The target is the FlgD/Vpr Ig-like domain-containing protein from a Poribacteria bacterium, possibly a single domain of it.

Target sequence: MWDYRSVDEPSSVESRGKKLVTLGQIKRTQLFQNYPNPFNPETWIPYRLADASDVQITIYDARGTVVRQLDLGHQRAGAYQTRGRAAHWDGTNETGEKVSSGVYFYQLQADNVSLLRKMVILQ

Starting nanobody, numbered sequentially along the chain: QVQLQESGGGLVQAGGSLRLSCKASGIDKDETLLTWYRQAPGKERELVALIFVDGSTFTVDSVKGRFTISRDNVQNTVYLEMNNLKPEDTAVYYCNAFDLRNLEEYWGQGTQVTVSS

The two are predicted to dock like this:
């Protein structure tokens, strides 16, 4: 539904284009493919929120171990898809060490909504 | 060489149940991730359920409590038990194997699931 507008449009929607983009037009919370993918060493994780939510992204390795948690805090409904608004991961674990090349999973938790997608890092 | 064969799809009324199977050959369970995806018409393929290497599972929110992924390592088969099916579950369901050592991805041919209202 919001597929024609980037996050630059959400900032312009929030300041000058608010009437172009209404919160009622986002029907469901969505998690999109990270970009770039594969990546080295960093990637952006785009999503949309149907409702204002407390948002966290949890990154798992293939063994099911949590590698990193990104606490994005309370966010209003809207699109979070451009590099200035999307979640960002630099390919490091909680102690700042680079993770191994491989497949990882990112889980979006937005209040009661949980979504998961796969990403590949080559470093 | 990895080969994946799905079965168990079909037509079912809303509220019904199906069990999908994916027979996997040429895999090592400790070095391969097995995942169910689905693709509804006009939409991109989406992850539905995953078994991590440690045996823990994940299911996406839209099917949580209704779908269960499981694995029989003797039969080299991964299952998707689908209960309380809804019309929005209509899609082609794909088994996916991801080899963790060489980062190669393999797909089955898919099995159609159609849920009528």
């Amino acid at each position: 539904m919001w597929d024609y507008r980037s996050v630059d449009e959400p900032s312009s929607v929030e300041s000058r284009g608010k009437k172009l983009v209404t919160l009622g037009q986002i029907k469901r919370t969505q998690l999109f493919q990270n970009y770039p993918n594969p990546f080295n060493p960093e990637t952006w994780i785009p999503y949309r929120l149907a409702d204002a939510s407390d948002v966290q992204i949890t990154i798992y390795d293939a063994r099911g171990t949590v590698v990193r948690q990104l606490d994005l805090g309370h966010q209003r409904a809207g699109a979070y898809q451009t590099r200035g608004r999307a979640a960002h991961w630099d390919g490091t674990n909680e102690t700042g060490e680079k993770v191994s090349s491989g497949v990882y999973f990112y889980q979006l938790q937005a209040d009661n909504v949980s979504l998961l997608r796969k990403m590949v890092i080559l470093q | 060489q990895v080969q994946l064969q799905e079965s168990g799809g079909g037509l079912v009324q809303a509220g019904g149940s199906l069990r999908l199977s994916c027979k996997a050959s040429g895999i090592d369970k400790d070095e391969t991730l097995l995942t169910w995806y689905r693709q509804a018409p006009g939409k991109e393929r989406e992850l539905v359920a995953l078994i991590f290497v440690d045996g823990s599972t994940f299911t996406v929110d839209s099917v949580k409590g209704r779908f269960t992924i499981s694995r029989d390592n003797v039969q080299n088969t991964v299952y998707l038990e689908m209960n309380n099916l809804k019309p929005e579950d209509t899609a082609v369901y794909y088994c996916n194997a991801f080899d963790l050592r060489n980062l190669e991805e393999y797909w089955g041919q898919g099995t159609q699931v159609t849920v009528s209202s």

All structures and effects on binding described here come from prediction, and none from a laboratory test.

The first variant has tyrosine in place of Phe52, in the binder's CDR2, and is predicted to weaken binding sharply. Phenylalanine lies against the target's Tyr60, Arg63, Gly64 and Phe105, whereas the variant cannot be docked with confidence. The added hydroxyl may be costly to bury in this patch.

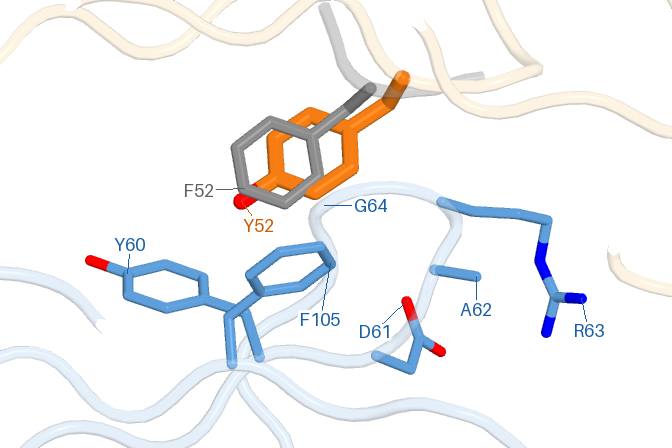
Tyrosine in place of Phe52 near target Tyr60, Arg63 and Phe105, with the old side chain gray, the new one orange and the target blue. In every panel, a dashed line is a polar contact in that particular model; the text goes by what most predictions agree on, which may be fewer bonds.

Leucine in place of Phe58, also in CDR2, is predicted to strengthen binding. The ring touches the target's Gln107 and Leu116; leucine keeps Leu116 and trades Gln107 for Tyr60, while the binder's Phe52 gains contact with target Asp61. A smaller aliphatic group seems to fit better between these two large side chains. This variant becomes the incumbent, the best design so far and the basis for further changes.

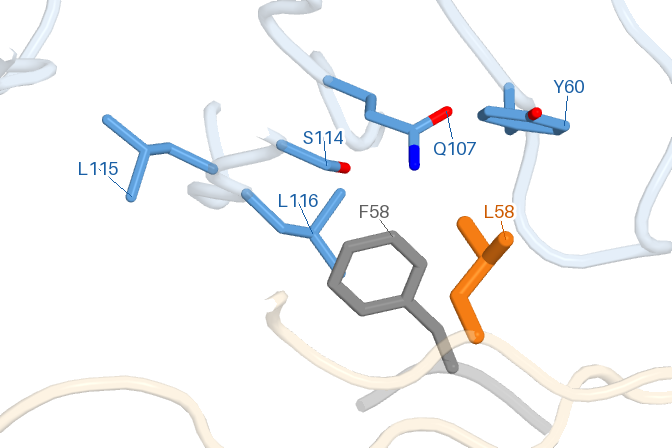
Leucine in place of Phe58, with target Tyr60, Gln107 and Leu116.

With valine in place of Leu33 in CDR1, the variant is favored by the calculation. Both residues rest on the target's Ala62 and Phe105, and the binder's Leu103 loses its contact with target Gly102, so the contacts alone do not explain the gain. Valine may simply cover the same nonpolar spot with less crowding. It is carried forward.

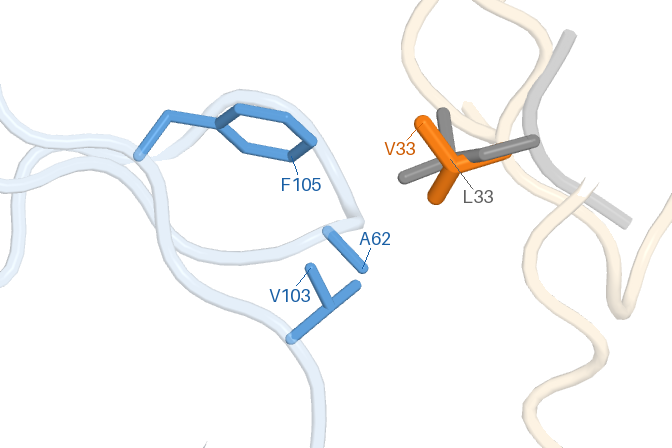
Valine in place of Leu33, with target Ala62, Val103 and Phe105.

Lysine in place of Ser56 in CDR2, together with valine in place of Leu100 in CDR3, is predicted to boost binding. Serine only grazes the target's Gly64, while the longer lysine lies against it, and valine keeps leucine's contact with target Ala62. The binder's Leu103 regains Gly102, and Phe52 lets go of target Asp61. Neither change can be credited separately, and both join the incumbent.

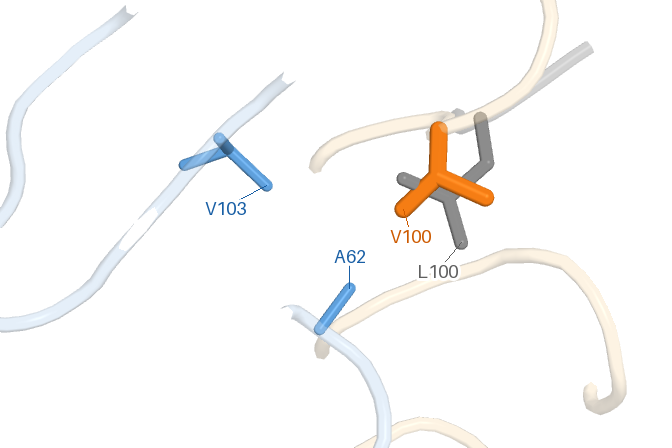
Valine in place of Leu100 near target Ala62 and Val103, with the old binder superposed on the new pose.

The next variant combines isoleucine in place of Phe52 with leucine in place of Phe98 in CDR3, a pairing predicted to be very harmful. In the incumbent, Phe52 spans the target's Tyr60, Ala62, Arg63, Gly64 and Phe105, and Phe98 covers Val103, Lys118 and Val120. With both rings gone, no reliable arrangement emerges. The aliphatic replacements may offer too little flat surface, though the damage cannot be assigned to either one.

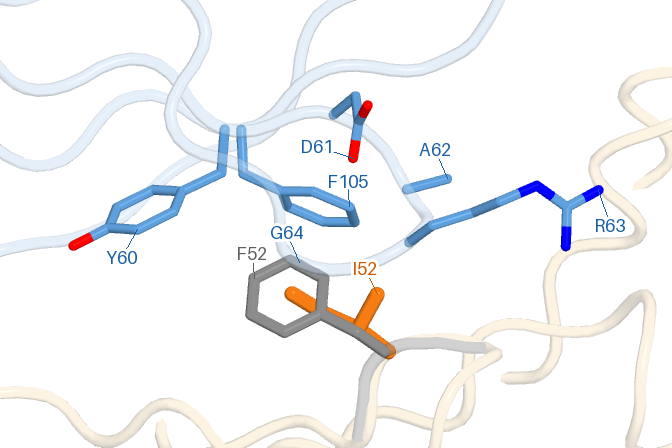
Isoleucine in place of Phe52, with target Tyr60, Ala62, Arg63 and Phe105.

Methionine in place of Val33 is predicted to diminish binding greatly. Valine sits on the target's Ala62 and Phe105, but with methionine the complex becomes uncertain. Since both are hydrophobic and valine also outranks leucine, the extra length is the likely problem.

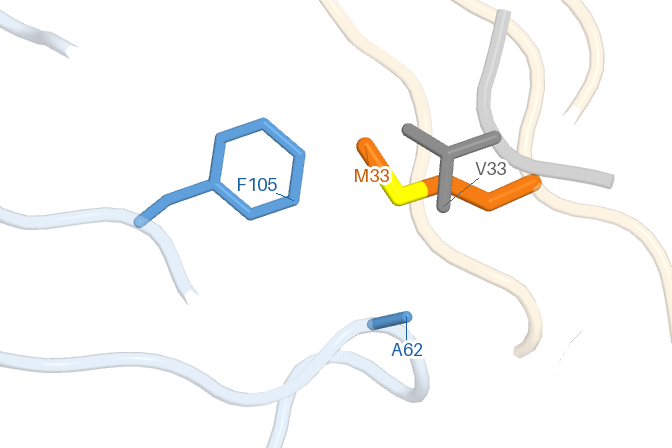
Methionine in place of Val33, with target Ala62 and Phe105.

Tyrosine in place of Phe52, now on the current incumbent, is strongly disfavored by the calculation. This time there is a pose to inspect: the ring keeps the target's Ala62, Arg63, Gly64 and Phe105 but loses Tyr60. The binder's Leu50, Lys56 and Leu58 also lose contacts, with target Leu116, Gly64 and Tyr60 respectively. Gains elsewhere, including a hydrogen bond from binder Asn96 to target Lys118, do not compensate. The hydroxyl appears to unsettle the packing across CDR2.

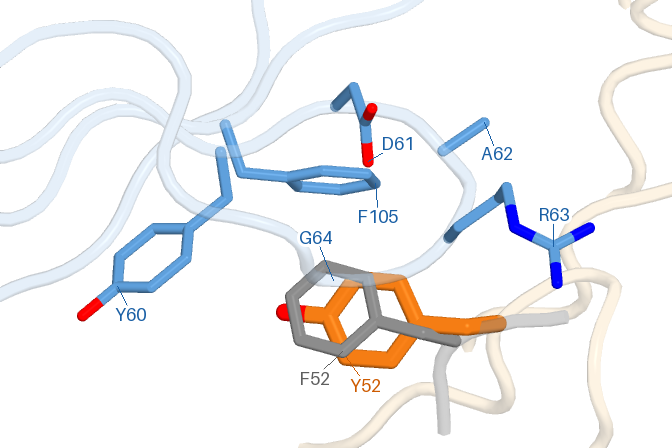
Tyrosine in place of Phe52, with target Tyr60, Arg63, Gly64 and Phe105.

Tryptophan in place of Phe52 is predicted to weaken binding. The larger ring reaches all the same target residues, and the binder's Lys56 gains a hydrogen bond to the backbone of target Arg63. However, binder Tyr37 loses its hydrogen bond to target Lys118, and binder Leu50 leaves target Leu116. Accommodating the extra bulk may shift the nanobody at the expense of other contacts.

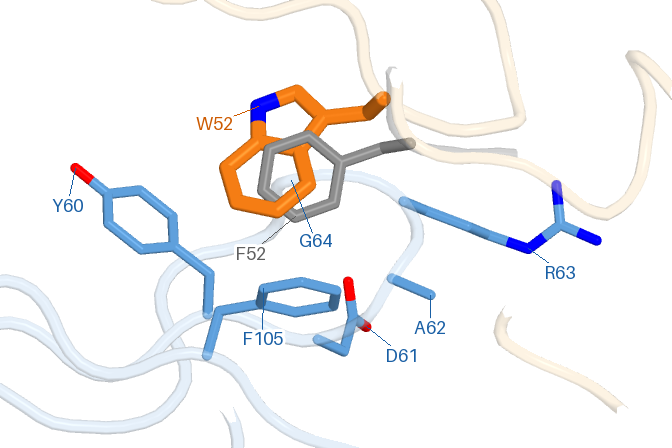
Tryptophan in place of Phe52, with target Tyr60, Arg63, Gly64 and Phe105.

For glutamine in place of Phe52, the prediction is a large loss of binding. The model finds no trustworthy pose. A flexible polar amide is probably a poor substitute for a ring that packs against the target's aromatic Tyr60 and Phe105.

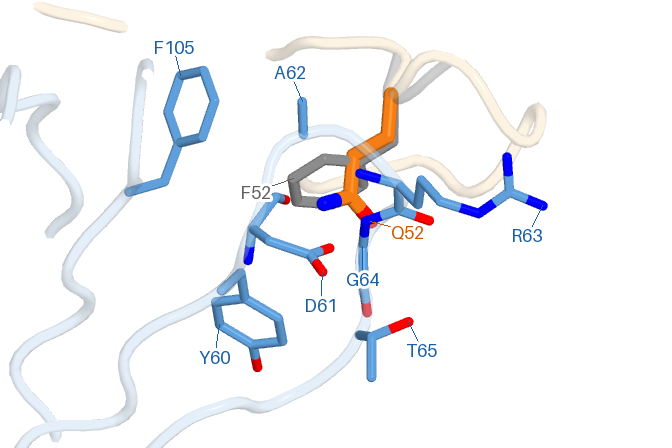
Glutamine in place of Phe52 near target Tyr60, Arg63 and Phe105, with the variant superposed on the incumbent's pose.

Glutamate in place of Phe52 is predicted to be severely harmful. Although the target's Arg63 could in principle pair with an acid, the binder's placement becomes unreliable. The site seems to need nonpolar packing more than a complementary charge.

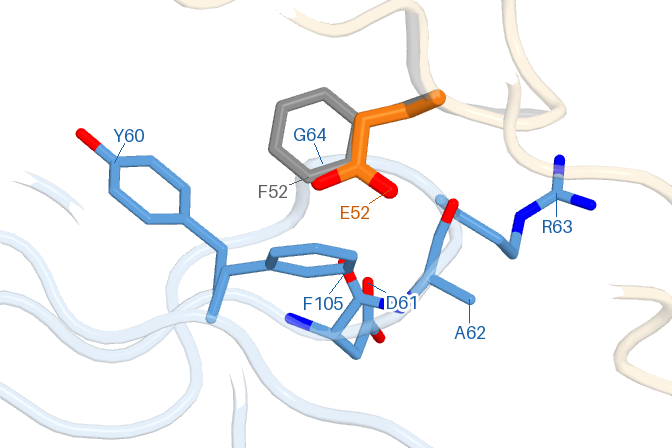
Glutamate in place of Phe52 near target Tyr60, Arg63 and Phe105, with the variant superposed on the incumbent's pose.

A variant carrying tryptophan in place of Phe52 and isoleucine in place of Leu58 is predicted to diminish binding sharply. Tryptophan keeps the old ring's partners and adds target Asp61. Where leucine packs against the target's Tyr60 and Leu116, isoleucine only brushes them and Gln107. The binder's Leu50 and Phe98 also lose target Leu116 and Val120, respectively. Tryptophan alone costs less, which suggests that isoleucine, branching closer to the backbone, adds a penalty in this pairing.

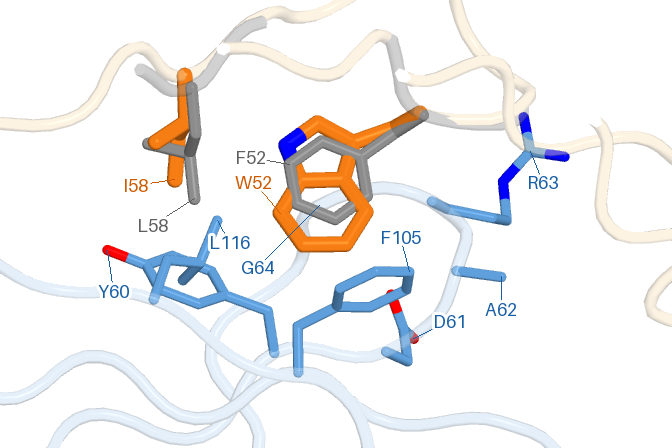
Tryptophan in place of Phe52 and isoleucine in place of Leu58, with target Tyr60, Arg63, Phe105 and Leu116.

The calculation heavily disfavors alanine in place of Phe52. No dependable complex forms in the model, presumably because a methyl group cannot bridge the target's Tyr60, Phe105 and the loop from Ala62 to Gly64 as the ring does.

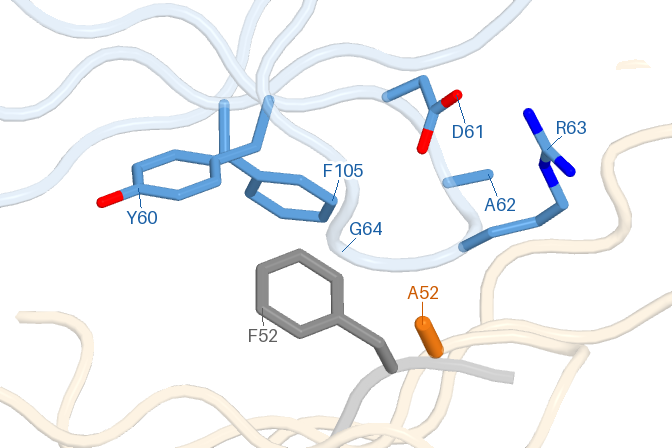
Alanine in place of Phe52, with target Tyr60, Ala62, Arg63 and Phe105.

Serine in place of Thr59, at the end of CDR2, is predicted to be helpful. Neither residue makes much contact: threonine skims the target's Gln107, and serine skims Ser114 and Leu116. The clearer differences are in the adjoining binder framework, where Val60 now packs against target Leu115 and Asp61 gains a hydrogen bond to the backbone of target Ser114, although binder Leu50 loses target Leu116. Removing a methyl group may let this stretch settle closer to the target strand. Serine is kept in the incumbent.

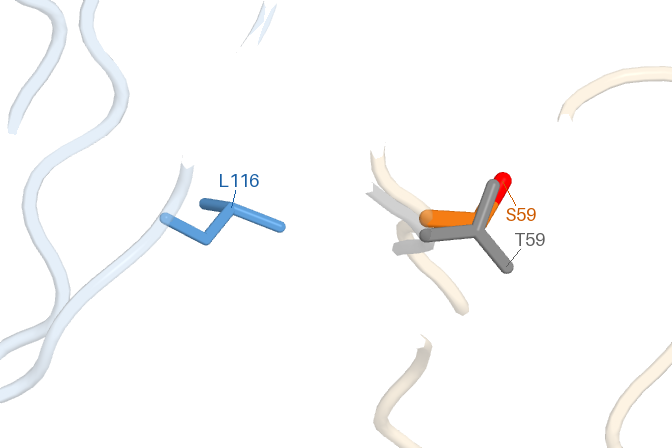
Serine in place of Thr59, with target Leu116.

With tryptophan in place of Val33, binding is predicted to weaken drastically. Valine's contacts with the target's Ala62 and Phe105 give way to an uncertain pose. Like the leucine and methionine results, this points to limited room at the position.

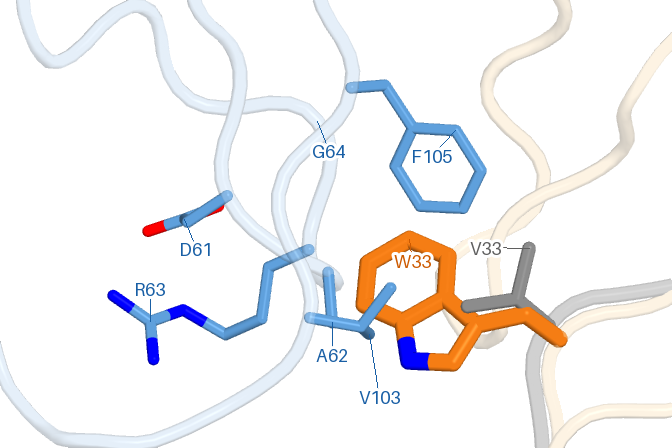
Tryptophan in place of Val33 near target Ala62 and Phe105, with the variant superposed on the incumbent's pose.

Lysine in place of Phe98 is predicted to diminish binding. The ring lies against the target's Val103 and Lys118, and lysine keeps only Val103. The binder's Asn96 gains a hydrogen bond to Lys118, while its Val53 loses contact with target Arg63. A ring can cover the hydrocarbon stem of Lys118, whereas a second lysine offers less surface and may repel it.

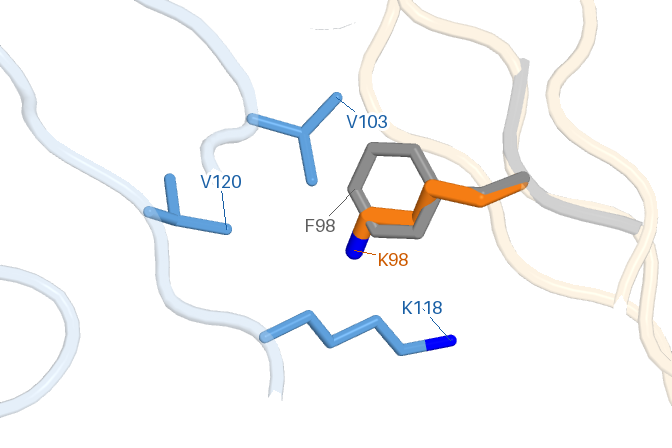
Lysine in place of Phe98 near target Val103, Lys118 and Val120, with the old binder superposed on the new pose.

Arginine in place of Val100 is predicted to be harmless, leaving binding about the same. It keeps the contact with target Ala62 while bringing a positive charge near target Arg63. The position may be open enough for solvent to soften that repulsion. With no gain, the incumbent retains valine.

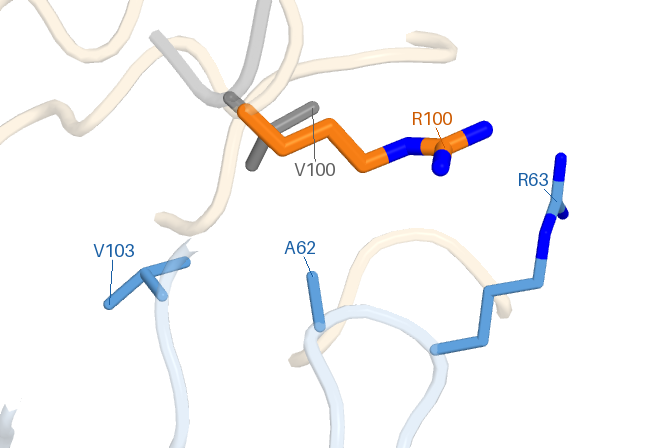
Arginine in place of Val100, with target Ala62, Arg63 and Val103.

Lysine in place of Glu105, in the binder's CDR3, is predicted to weaken binding severely. Glutamate forms a salt bridge with the target's Lys118, and after the charge reversal the model cannot place the binder with confidence. Turning that attraction into repulsion is the likely cause.

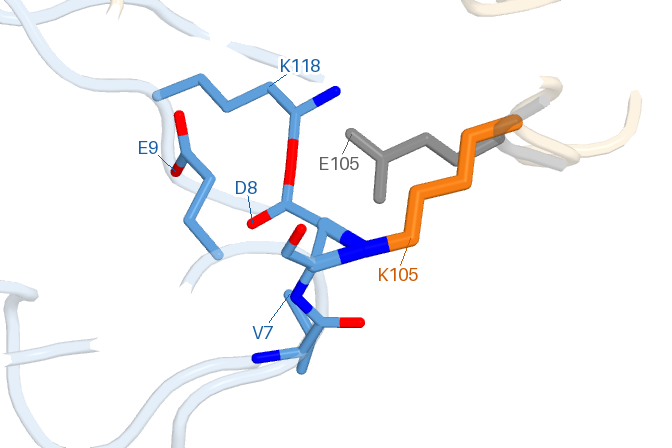
Lysine in place of Glu105, with target Asp8, Glu9 and Lys118.

The best design overall is the variant that introduces Ser59, which also carries Val33, Lys56, Leu58 and Val100. It is predicted to bind far more strongly than the starting nanobody, and its interface is modelled with confidence.

Final sequence: QVQLQESGGGLVQAGGSLRLSCKASGIDKDETVLTWYRQAPGKERELVALIFVDGKTLSVDSVKGRFTISRDNVQNTVYLEMNNLKPEDTAVYYCNAFDVRNLEEYWGQGTQVTVSS

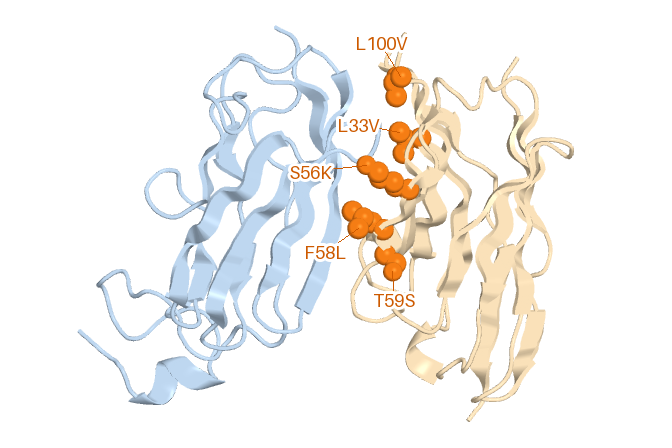
The final complex, with the target pale blue, the binder pale orange and the side chains that differ from the start as orange spheres.

Against this target, the predictions favor well-fitted nonpolar side chains around the target's Tyr60, Phe105, Leu116 and the loop from Ala62 to Gly64. Binder position 52 is central and wants phenylalanine: tryptophan is disfavored, and tyrosine, glutamine, glutamate and alanine much more so. Beside it, compact valine suits position 33, where longer or bulkier residues are best avoided, and leucine outranks phenylalanine at 58. Serine is preferred to threonine at 59, with binder Val60 and Asp61 lying along the target strand from Val113 to Leu116. Lys56 and Val100 are favored as a pair, and position 100 also tolerates arginine.

Near the target's Lys118, the predictions favor a ring at binder position 98 and an acid at 105, and disfavor lysine at either. The final model also has a hydrogen bond from binder Tyr37 to target Lys118, a salt bridge from binder Glu44 to target Arg117, and a backbone hydrogen bond from binder Val53 to target Ala62, although no variant tests these residues directly.